The target is a substrate binding domain-containing protein from Pseudomonadota.

Target sequence: MTDRYLDLVAEGVTLAIRIGRLDDSSLVARKLMDNRRLLVASPAYLAQHGAPAAVADLAAHVCLNLAVNRDAELWRLTGPDGERSLRPQGRIRADNGDAIRQLAIDGLGIAFLSSATVAAALDSGELVQVLPQWGGRPSGVYGVCPQRPAPPSARAAMDFLASRWA

Starting nanobody binder, numbered sequentially along the chain: QVQLQESGGGLVQAGGSLRLSCAASGTIFRIYGMGWYRQAPGKERELVAGISSDGRTNYADSVKGRFTISRDNAKNTVYLQMNSLKPEDTAVYYCAVLARNYRNGNYFPFYWGQGTQVTVSS

Backbone model:
């Protein structure tokens, strides 16, 4: 689970963006969007390299890795037959999801990114899902406010974010 | 590599029939939907019919009851059977690969064939 905090202009109002599940019932929260890591590639990549038909076929594709450590990130995929894990053997690595998204749009490989990160590219068709029955575990992106009741400014910020991310 | 090969277009008299074919790579065919679009001169390309990878079909209102989309998974081929053709059906017909948008469930084309001309004379 990844948390990010936005410090709003309103005095002392804190809004957190949480990816995953919401397990603290003392928070005021609004689901901003569904979230799941998705396998994506550009139409150009797929035209040149074909699309994988099974998880195992990813071994023959260029996989764009989020490289936080020396080792390639482990991709944990959930699908119709349960879970499968792989360590992609791509030669292209980057240290943030926005960079990986742009590399995928540019046709350099297959990426495994949160749906929130790739939403606009999926809507525009710059990216398409590959292996669409497979992905990360389903989750959500939530706006959470630690203050109860949530101030009008925090509610307005959550409404704005939900409209932008819908 | 992805490749779409349309065939079956031509000239036909009104009331006649044609069958369009589009062969696709097996990987694409198993994963994605397939569709037929058409573009008449001076008009925008419009969806005619679509078929999902599991066989669910969708049709434009203007062709319901006259056109049938089908798929042959053994041949990786999608067909459009066009019956009771009208001069208004004259257009270039394009095969397309369709992806499903995860967020809203809508299908959209992301790869196109070269097109085949269908001309329906009076």
């Amino acid at each position: 689970m990844t948390d990010r905090y936005l410090d709003l202009v309103a005095e002392g109002v804190t809004l957190a963006i949480r990816i995953g599940r919401l397990d603290d019932s003392s928070l005021v929260a609004r689901k901003l969007m569904d979230n799941r890591r998705l396998l994506v590639a550009s139409p150009a990549y797929l035209a040149q390299h074909g699309a994988p038909a099974a998880v195992a076929d990813l071994a023959a594709h260029v996989c764009l890795n989020l490289a936080v450590n020396r080792d390639a990130e482990l991709w944990r995929l959930t699908g119709p037959d349960g879970e499968r894990s792989l360590r992609p053997q791509g030669r292209i690595r980057a240290d943030n999801g926005d960079a990986i998204r742009q590399l995928a749009i540019d046709g350099l490989g297959i990426a495994f990114l949160s749906s929130a990160t790739v939403a606009a590219a999926l809507d525009s068709g710059e990216l398409v899902q590959v292996l669409p029955q497979w992905g990360g575990r389903p989750s959500g992106v939530y706006g959470v406010c630690p203050q109860r009741p949530a101030p009008p400014s925090a509610r307005a910020a959550m409404d704005f974010l939900a409209s932008r991310w819908a | 590599q992805v490749q779409l090969q349309e065939s079956g277009g031509g000239l036909v008299q009104a009331g006649g029939s044609l069958r369009l074919s589009c062969a696709a790579s097996g990987t694409i065919f198993r994963i994605y939907g397939m569709g037929w679009y058409r573009q008449a001169p001076g008009k925008e390309r419009e969806l005619v019919a679509g078929i999902s990878s599991d066989g669910r079909t969708n049709y434009a209102d203007s062709v319901k009851g006259r056109f049938t989309i089908s798929r042959d998974n053994a041949k990786n081929t999608v067909y459009l059977q066009m019956n009771s053709l009208k001069p208004e059906d004259t257009a270039v017909y394009y095969c397309a690969v369709l992806a499903r948008n995860y967020r809203n469930g809508n299908y959209f084309p992301f790869y196109w064939g070269q097109g085949t001309q269908v001309t329906v004379s009076s």

All structures and binding effects here are model predictions, so experiments might show something different.

## Step 1: Position 32

Problem: What does Y32K do in the binder's CDR1 loop?

Solution: Y32K is a predicted loss. Tyr32 hydrogen-bonds to the backbone of target Gln129, whereas the lysine variant has no reliable binding pose. A flexible, charged chain may fit this spot poorly. The starting sequence remains the working design.

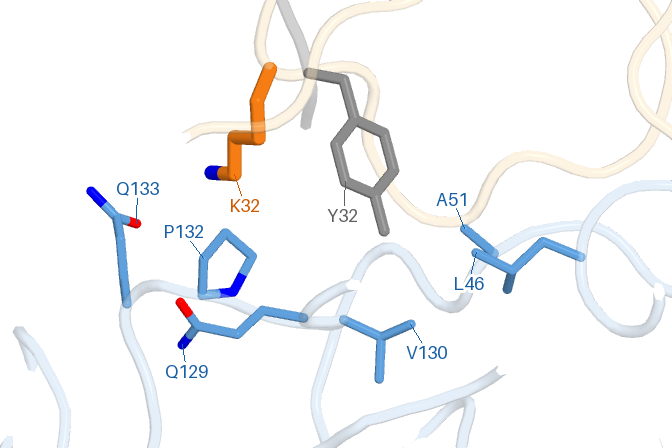
Y32K overlaid on the earlier pose near target Leu46 and Gln129, with the old side chain gray, the new one orange and target residues blue. Throughout, dashed lines are the polar contacts of just the one model drawn; the text counts only contacts that most of the models share.

## Step 2: Position 110

Problem: How does F110M in CDR3 fare?

Solution: It ranks lower and is dropped. Phe110 rests against target Pro43, Leu46 and Val128, a nonpolar patch formed by a helix and a loop. With methionine, the complex becomes uncertain. Both side chains are hydrophobic, so the ring's flat, rigid shape may be what counts.

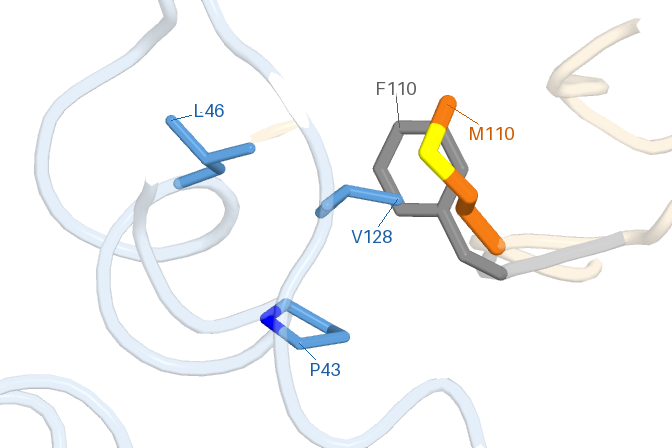
F110M overlaid on the earlier pose, with target Pro43, Leu46 and Val128.

## Step 3: Positions 102 and 110

Problem: What follows from Y102R/F110Y, both in CDR3?

Solution: The pair is predicted to be harmful and is not kept. Tyr102 lies against target Leu38 and Ser115, and Phe110 covers the Pro43 patch. The variant cannot be placed with confidence. A charge beside Leu38 or a hydroxyl on that nonpolar patch could each be costly, but the effects are not separated.

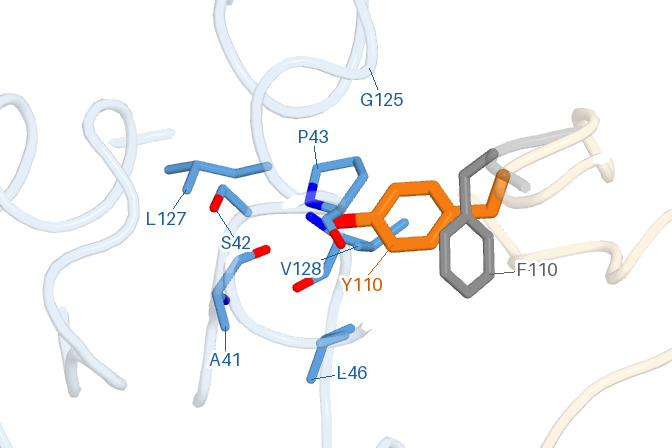
F110Y overlaid on the earlier pose, with target Pro43, Leu46 and Val128.

## Step 4: Positions 31 and 102

Problem: How does I31N/Y102F, spanning CDR1 and CDR3, compare with the working design?

Solution: It is a poorer predicted binder and is set aside. Ile31 touches target Ala53 and Pro132, nonpolar neighbors that may suit asparagine less well. Phenylalanine keeps the ring of Tyr102 but removes its hydroxyl. No dependable pose emerges, and either swap could be responsible.

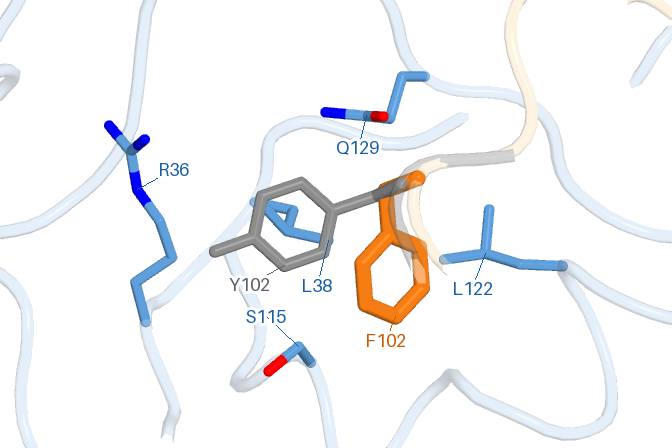
Y102F with target Leu38, Ser115 and Leu122.

## Step 5: Position 101

Problem: What is the effect of N101K in CDR3?

Solution: N101K is a predicted gain and enters the working design. Asn101 hydrogen-bonds to target Asp123, while Lys101 only grazes Leu122 and Asp123.

Its neighbors in the binder change too. Tyr102 and Arg103 gain backbone hydrogen bonds to Asp123, and Arg103 packs against that residue while losing its bond to the backbone of target Ala166. The benefit may come from the loop settling differently, with extra positive charge near an acidic side chain.

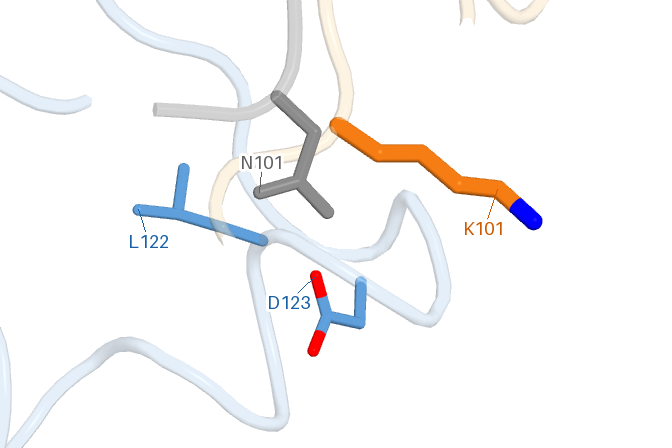
N101K with target Leu122 and Asp123.

## Step 6: Positions 27 and 104

Problem: What happens with T27Q/N104S, in CDR1 and CDR3?

Solution: The pair ranks higher, and both swaps are carried forward. In the design entering this step, neither Thr27 nor Asn104 holds a stable contact. The longer Gln27 reaches Ala53 in a target loop, and Ser104 just brushes target Asp123. Added reach is a plausible benefit, though neither swap is tested alone.

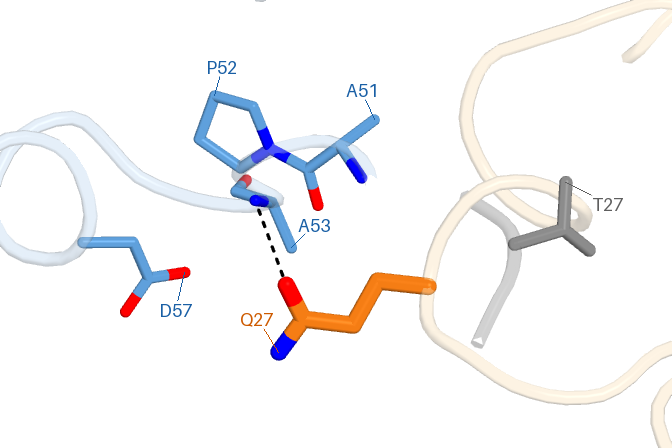
T27Q, with the old binder overlaid on the new pose, near target Ala51, Ala53 and Asp57.

## Step 7: Positions 32 and 110

Problem: How does the binder respond to Y32R/F110V?

Solution: The result is a large predicted loss, so the working design stands. Tyr32 bonds to the backbone of target Gln129, and Phe110 sits on target Pro43 and Val128. Replacing both rings leaves no trustworthy pose. Arginine may share lysine's difficulty at 32, and valine may be too short at 110.

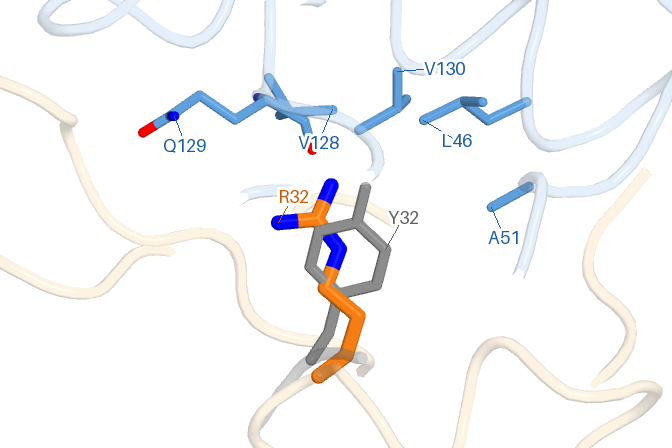
Y32R overlaid on the earlier pose, with target Leu46, Val128 and Gln129.

## Step 8: Positions 102 and 103

Problem: Where does Y102H/R103Y rank?

Solution: It ranks far lower and is discarded. By now Tyr102 nestles among target Leu38, Ser115, Ala119 and Leu122, hydrogen-bonding to Ser115 and, through its backbone, to Asp123. Arg103 forms a salt bridge with target Asp123.

The variant's placement is unresolved. Histidine offers a smaller, more polar ring, and tyrosine cannot form a salt bridge, so both swaps plausibly contribute.

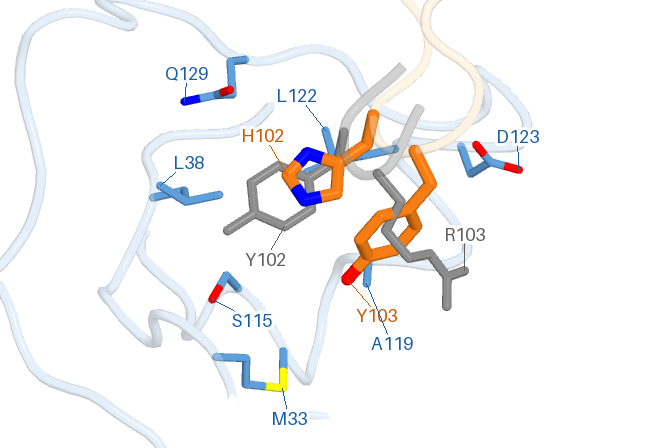
Y102H/R103Y with target Leu38, Ser115, Leu122 and Asp123.

## Step 9: Position 101

Problem: What does K101N do in the current sequence?

Solution: It is inferior by the score, so lysine stays. Lys101 leans on target Asp123, whereas Asn101 hydrogen-bonds to Asp123 and to the backbone of Leu122. Binder Tyr32 and Arg103 also gain packing on target Ala51 and Ala119, respectively.

However, Tyr32 loses its bond to target Gln129, and Tyr102 loses its packing on Ala119 and its backbone bond to Asp123. As in step 5, local hydrogen bonds seem to matter less than how the surrounding loop sits.

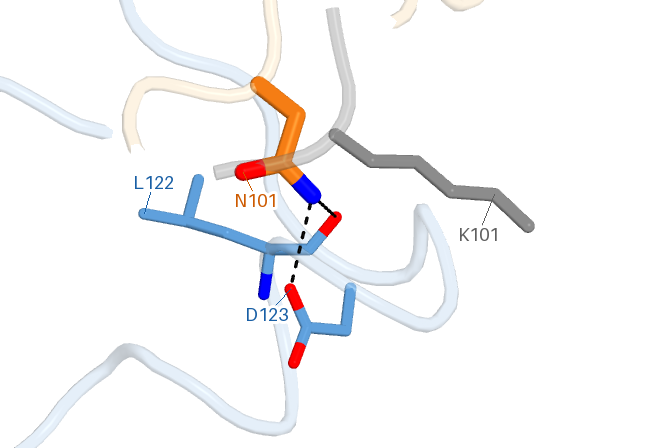
K101N with target Leu122 and Asp123.

## Step 10: Position 31

Problem: What comes of I31V in CDR1?

Solution: I31V gives a better predicted binder and is adopted. Ile31 touches target Ala53 and Pro132, while the shorter Val31 keeps only Ala53. Meanwhile, binder Gln27 gains a backbone-to-backbone hydrogen bond with target Ala51 and a hydrogen bond to Asp57, and Lys101 bonds to the backbone of target Asp123. Trimming a methyl group may let CDR1 lie more comfortably along the target loop.

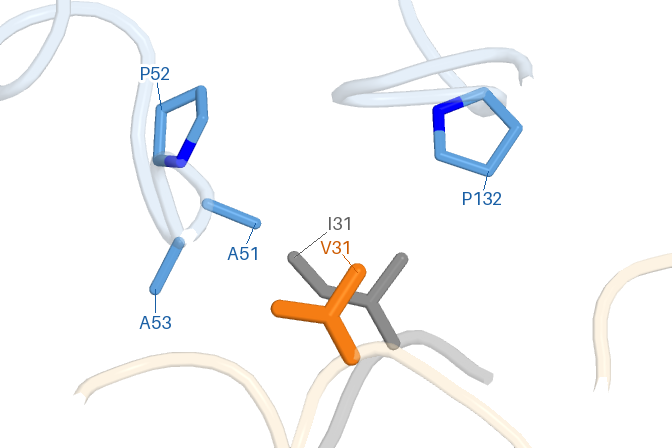
I31V with target Ala51, Ala53 and Pro132.

## Step 11: Position 32

Problem: How does Y32V fare?

Solution: It is predicted to be very harmful and is dropped. Tyr32 now packs against target Val128 as well as bonding to the Gln129 backbone. Valine can make no side-chain hydrogen bond and branches close to the main chain, which may be awkward here. The model finds no convincing pose.

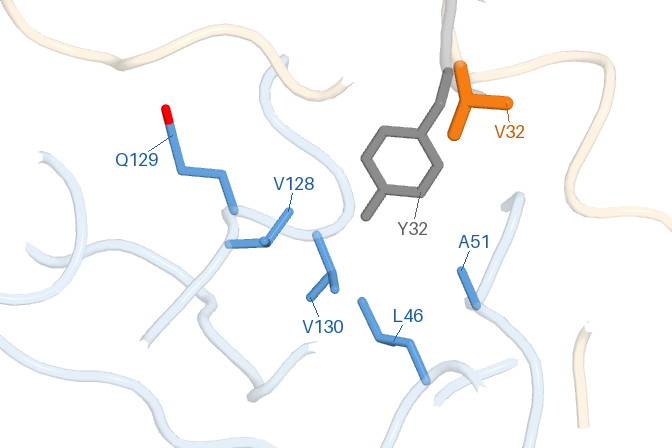
Y32V overlaid on the earlier pose, with target Leu46, Val128 and Gln129.

## Step 12: Position 32

Problem: What about Y32I?

Solution: This swap is far inferior by the score, and Tyr32 stays. Its contacts with target Val128 and Gln129 again give way to an uncertain complex. Isoleucine is larger than valine but similarly branched, so hydrophobic bulk alone does not appear to satisfy this position.

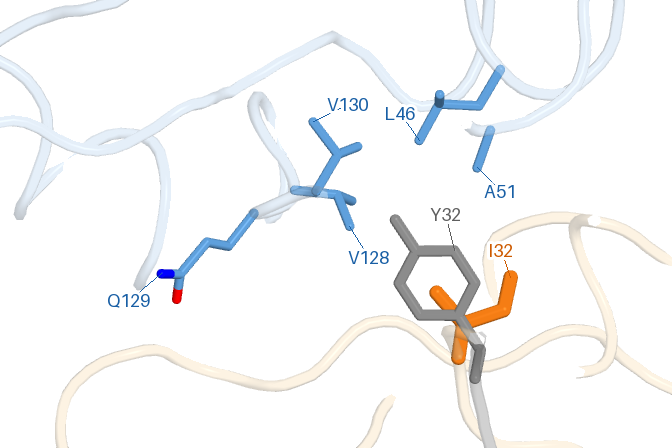
Y32I with target Leu46, Val128 and Gln129.

## Step 13: Position 99

Problem: What is the effect of A99M in CDR3?

Solution: A99M is a much poorer predicted binder and is not retained. Ala99 meets target Val128 with only a methyl group, and the methionine variant has no well-defined pose. There may be too little room for a long side chain.

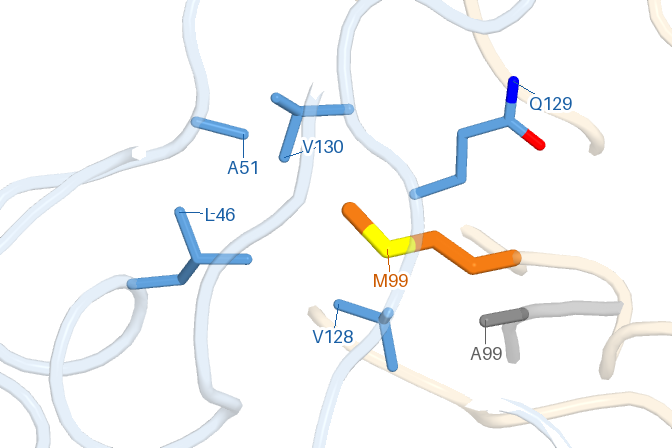
A99M with target Leu46, Val128 and Gln129.

## Step 14: Positions 32 and 102

Problem: How does Y32R/Y102G compare with the working design?

Solution: It ranks far lower, and neither swap is kept. The variant removes Tyr32 from target Val128 and Gln129, and Tyr102 from target Leu38, Ser115, Ala119 and Leu122. Its docking is unreliable. Glycine has no side chain to cover that surface and may loosen CDR3, but arginine could also be to blame.

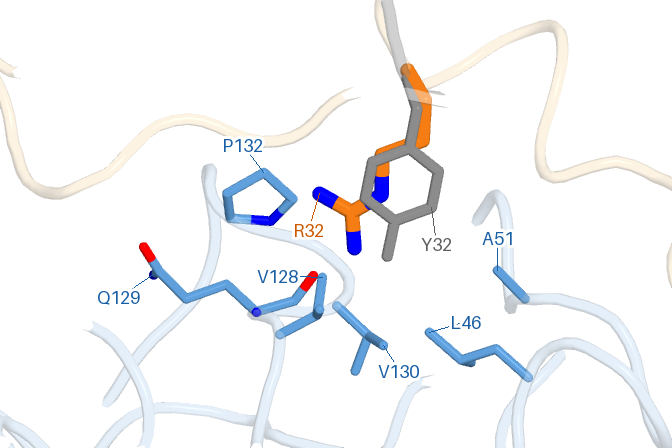
Y32R overlaid on the earlier pose, with target Val128, Gln129 and Pro132.

## Step 15: Positions 32 and 111

Problem: What follows from Y32S/Y111V, in CDR1 and CDR3?

Solution: The pair is superior by the score and joins the working design. Ser32 gives up the tyrosine's contacts with target Val128 and Gln129 and makes no lasting ones of its own. Val111 packs against target Ala47, as Tyr111 does.

Elsewhere, binder Ile28 gains packing on target Leu46, Lys101 on Gly125 and Phe108 on Pro43. Binder Gln27 leaves target Ala53, Ala99 leaves Val128, and Lys101 loses its bond to the Asp123 backbone.

Tyr32 is therefore dispensable in this combination. Smaller side chains may let the binder reseat itself in a way that lysine, arginine, valine and isoleucine at 32 do not, although the gain cannot be assigned to either swap alone.

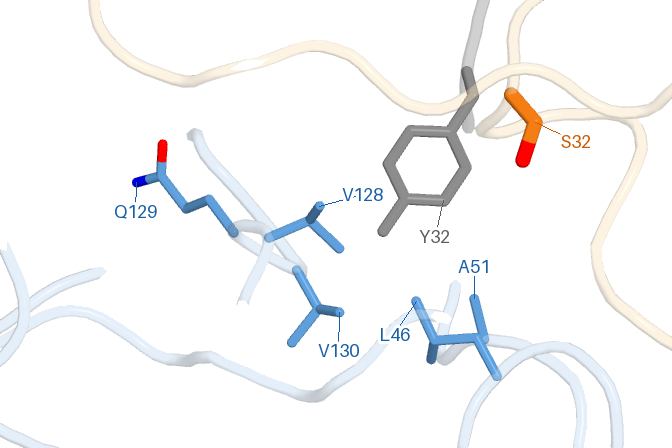
Y32S with target Leu46, Val128 and Gln129.

## Step 16: Positions 102 and 110

Problem: What happens with Y102G/F110V?

Solution: This is a large predicted loss, leaving the working design unchanged. Tyr102 packs against target Leu38 and Leu122 and shares a backbone hydrogen bond with Leu122. Phe110 covers target Pro43, Leu46 and Ala47. No credible pose remains, plausibly because both nonpolar patches lose their aromatic partners at once.

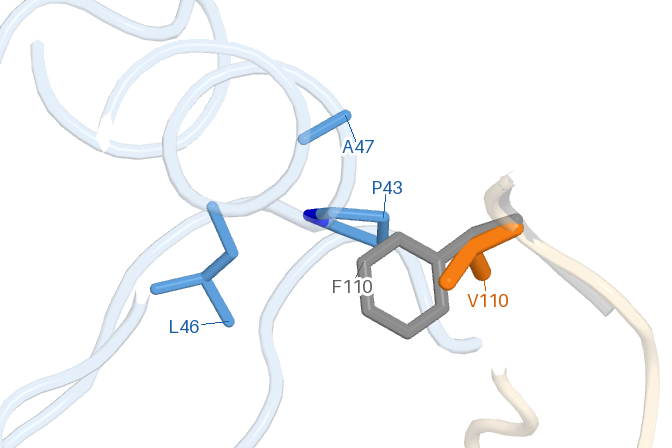
F110V overlaid on the earlier pose, with target Pro43, Leu46 and Ala47.

## Step 17: Positions 102 and 111

Problem: How does the binder respond to Y102W/V111T?

Solution: The pair is predicted to be strongly harmful and is not adopted. Tryptophan puts a bulkier ring where Tyr102 meets target Leu38 and Leu122. Threonine resembles Val111 in shape but adds a hydroxyl beside target Ala47. Either crowding or polarity could matter, and with the pose in doubt, the contacts cannot settle which.

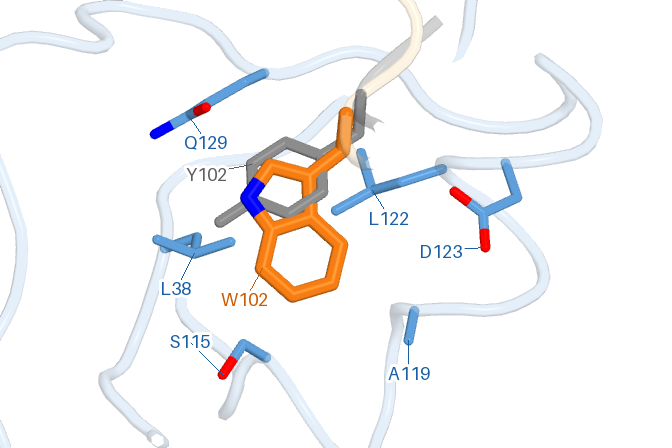
Y102W with target Leu38, Ser115 and Leu122.

## What the target wants

The best design overall comes from step 15 and carries T27Q/I31V/Y32S/N101K/N104S/Y111V. It is a far better predicted binder than the start, and its interface is modelled with confidence.

Final sequence: QVQLQESGGGLVQAGGSLRLSCAASGQIFRVSGMGWYRQAPGKERELVAGISSDGRTNYADSVKGRFTISRDNAKNTVYLQMNSLKPEDTAVYYCAVLARKYRSGNYFPFVWGQGTQVTVSS

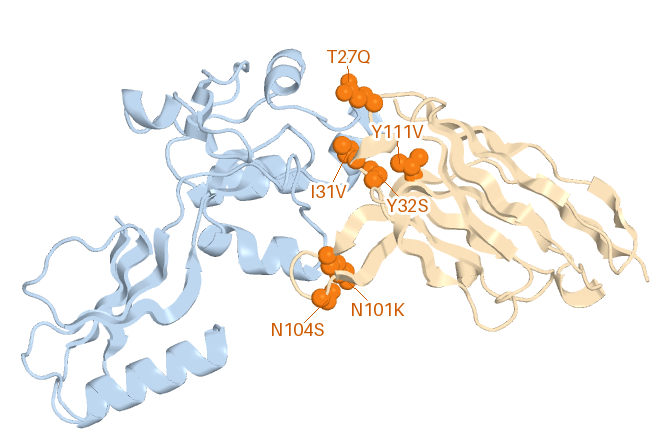
The whole final complex, with the target pale blue, the binder pale orange and side chains that differ from the start as orange spheres.

The predictions favor aromatic CDR3 side chains on the target's nonpolar patches: Phe110 on Pro43, Leu46 and Ala47, Phe108 on Pro43, Gly125 and Val128, and Tyr102 on Leu38 and Leu122. Every variant replacing Phe110 or Tyr102 ranks lower, though only F110M is tested alone, and Phe108 is never varied.

Near target Asp123, they favor positive charge, with binder Arg103 forming the salt bridge and Lys101 lying against target Ser124 and Gly125. In CDR1, the preferred design has Gln27 hydrogen-bonding to target Ala51 and Asp57, Ile28 on Leu46 and a compact Val31 on Ala53. Binder Gln1 and Val2 add backbone bonds to target Gln48 and Ala47, and small Ser32 is favored together with nonpolar Val111, which also rests on Ala47.

The predictions argue against long charged or branched hydrophobic side chains at binder position 32, methionine at 99, a return to asparagine at 101, and giving up the rings of Tyr102 and Phe110.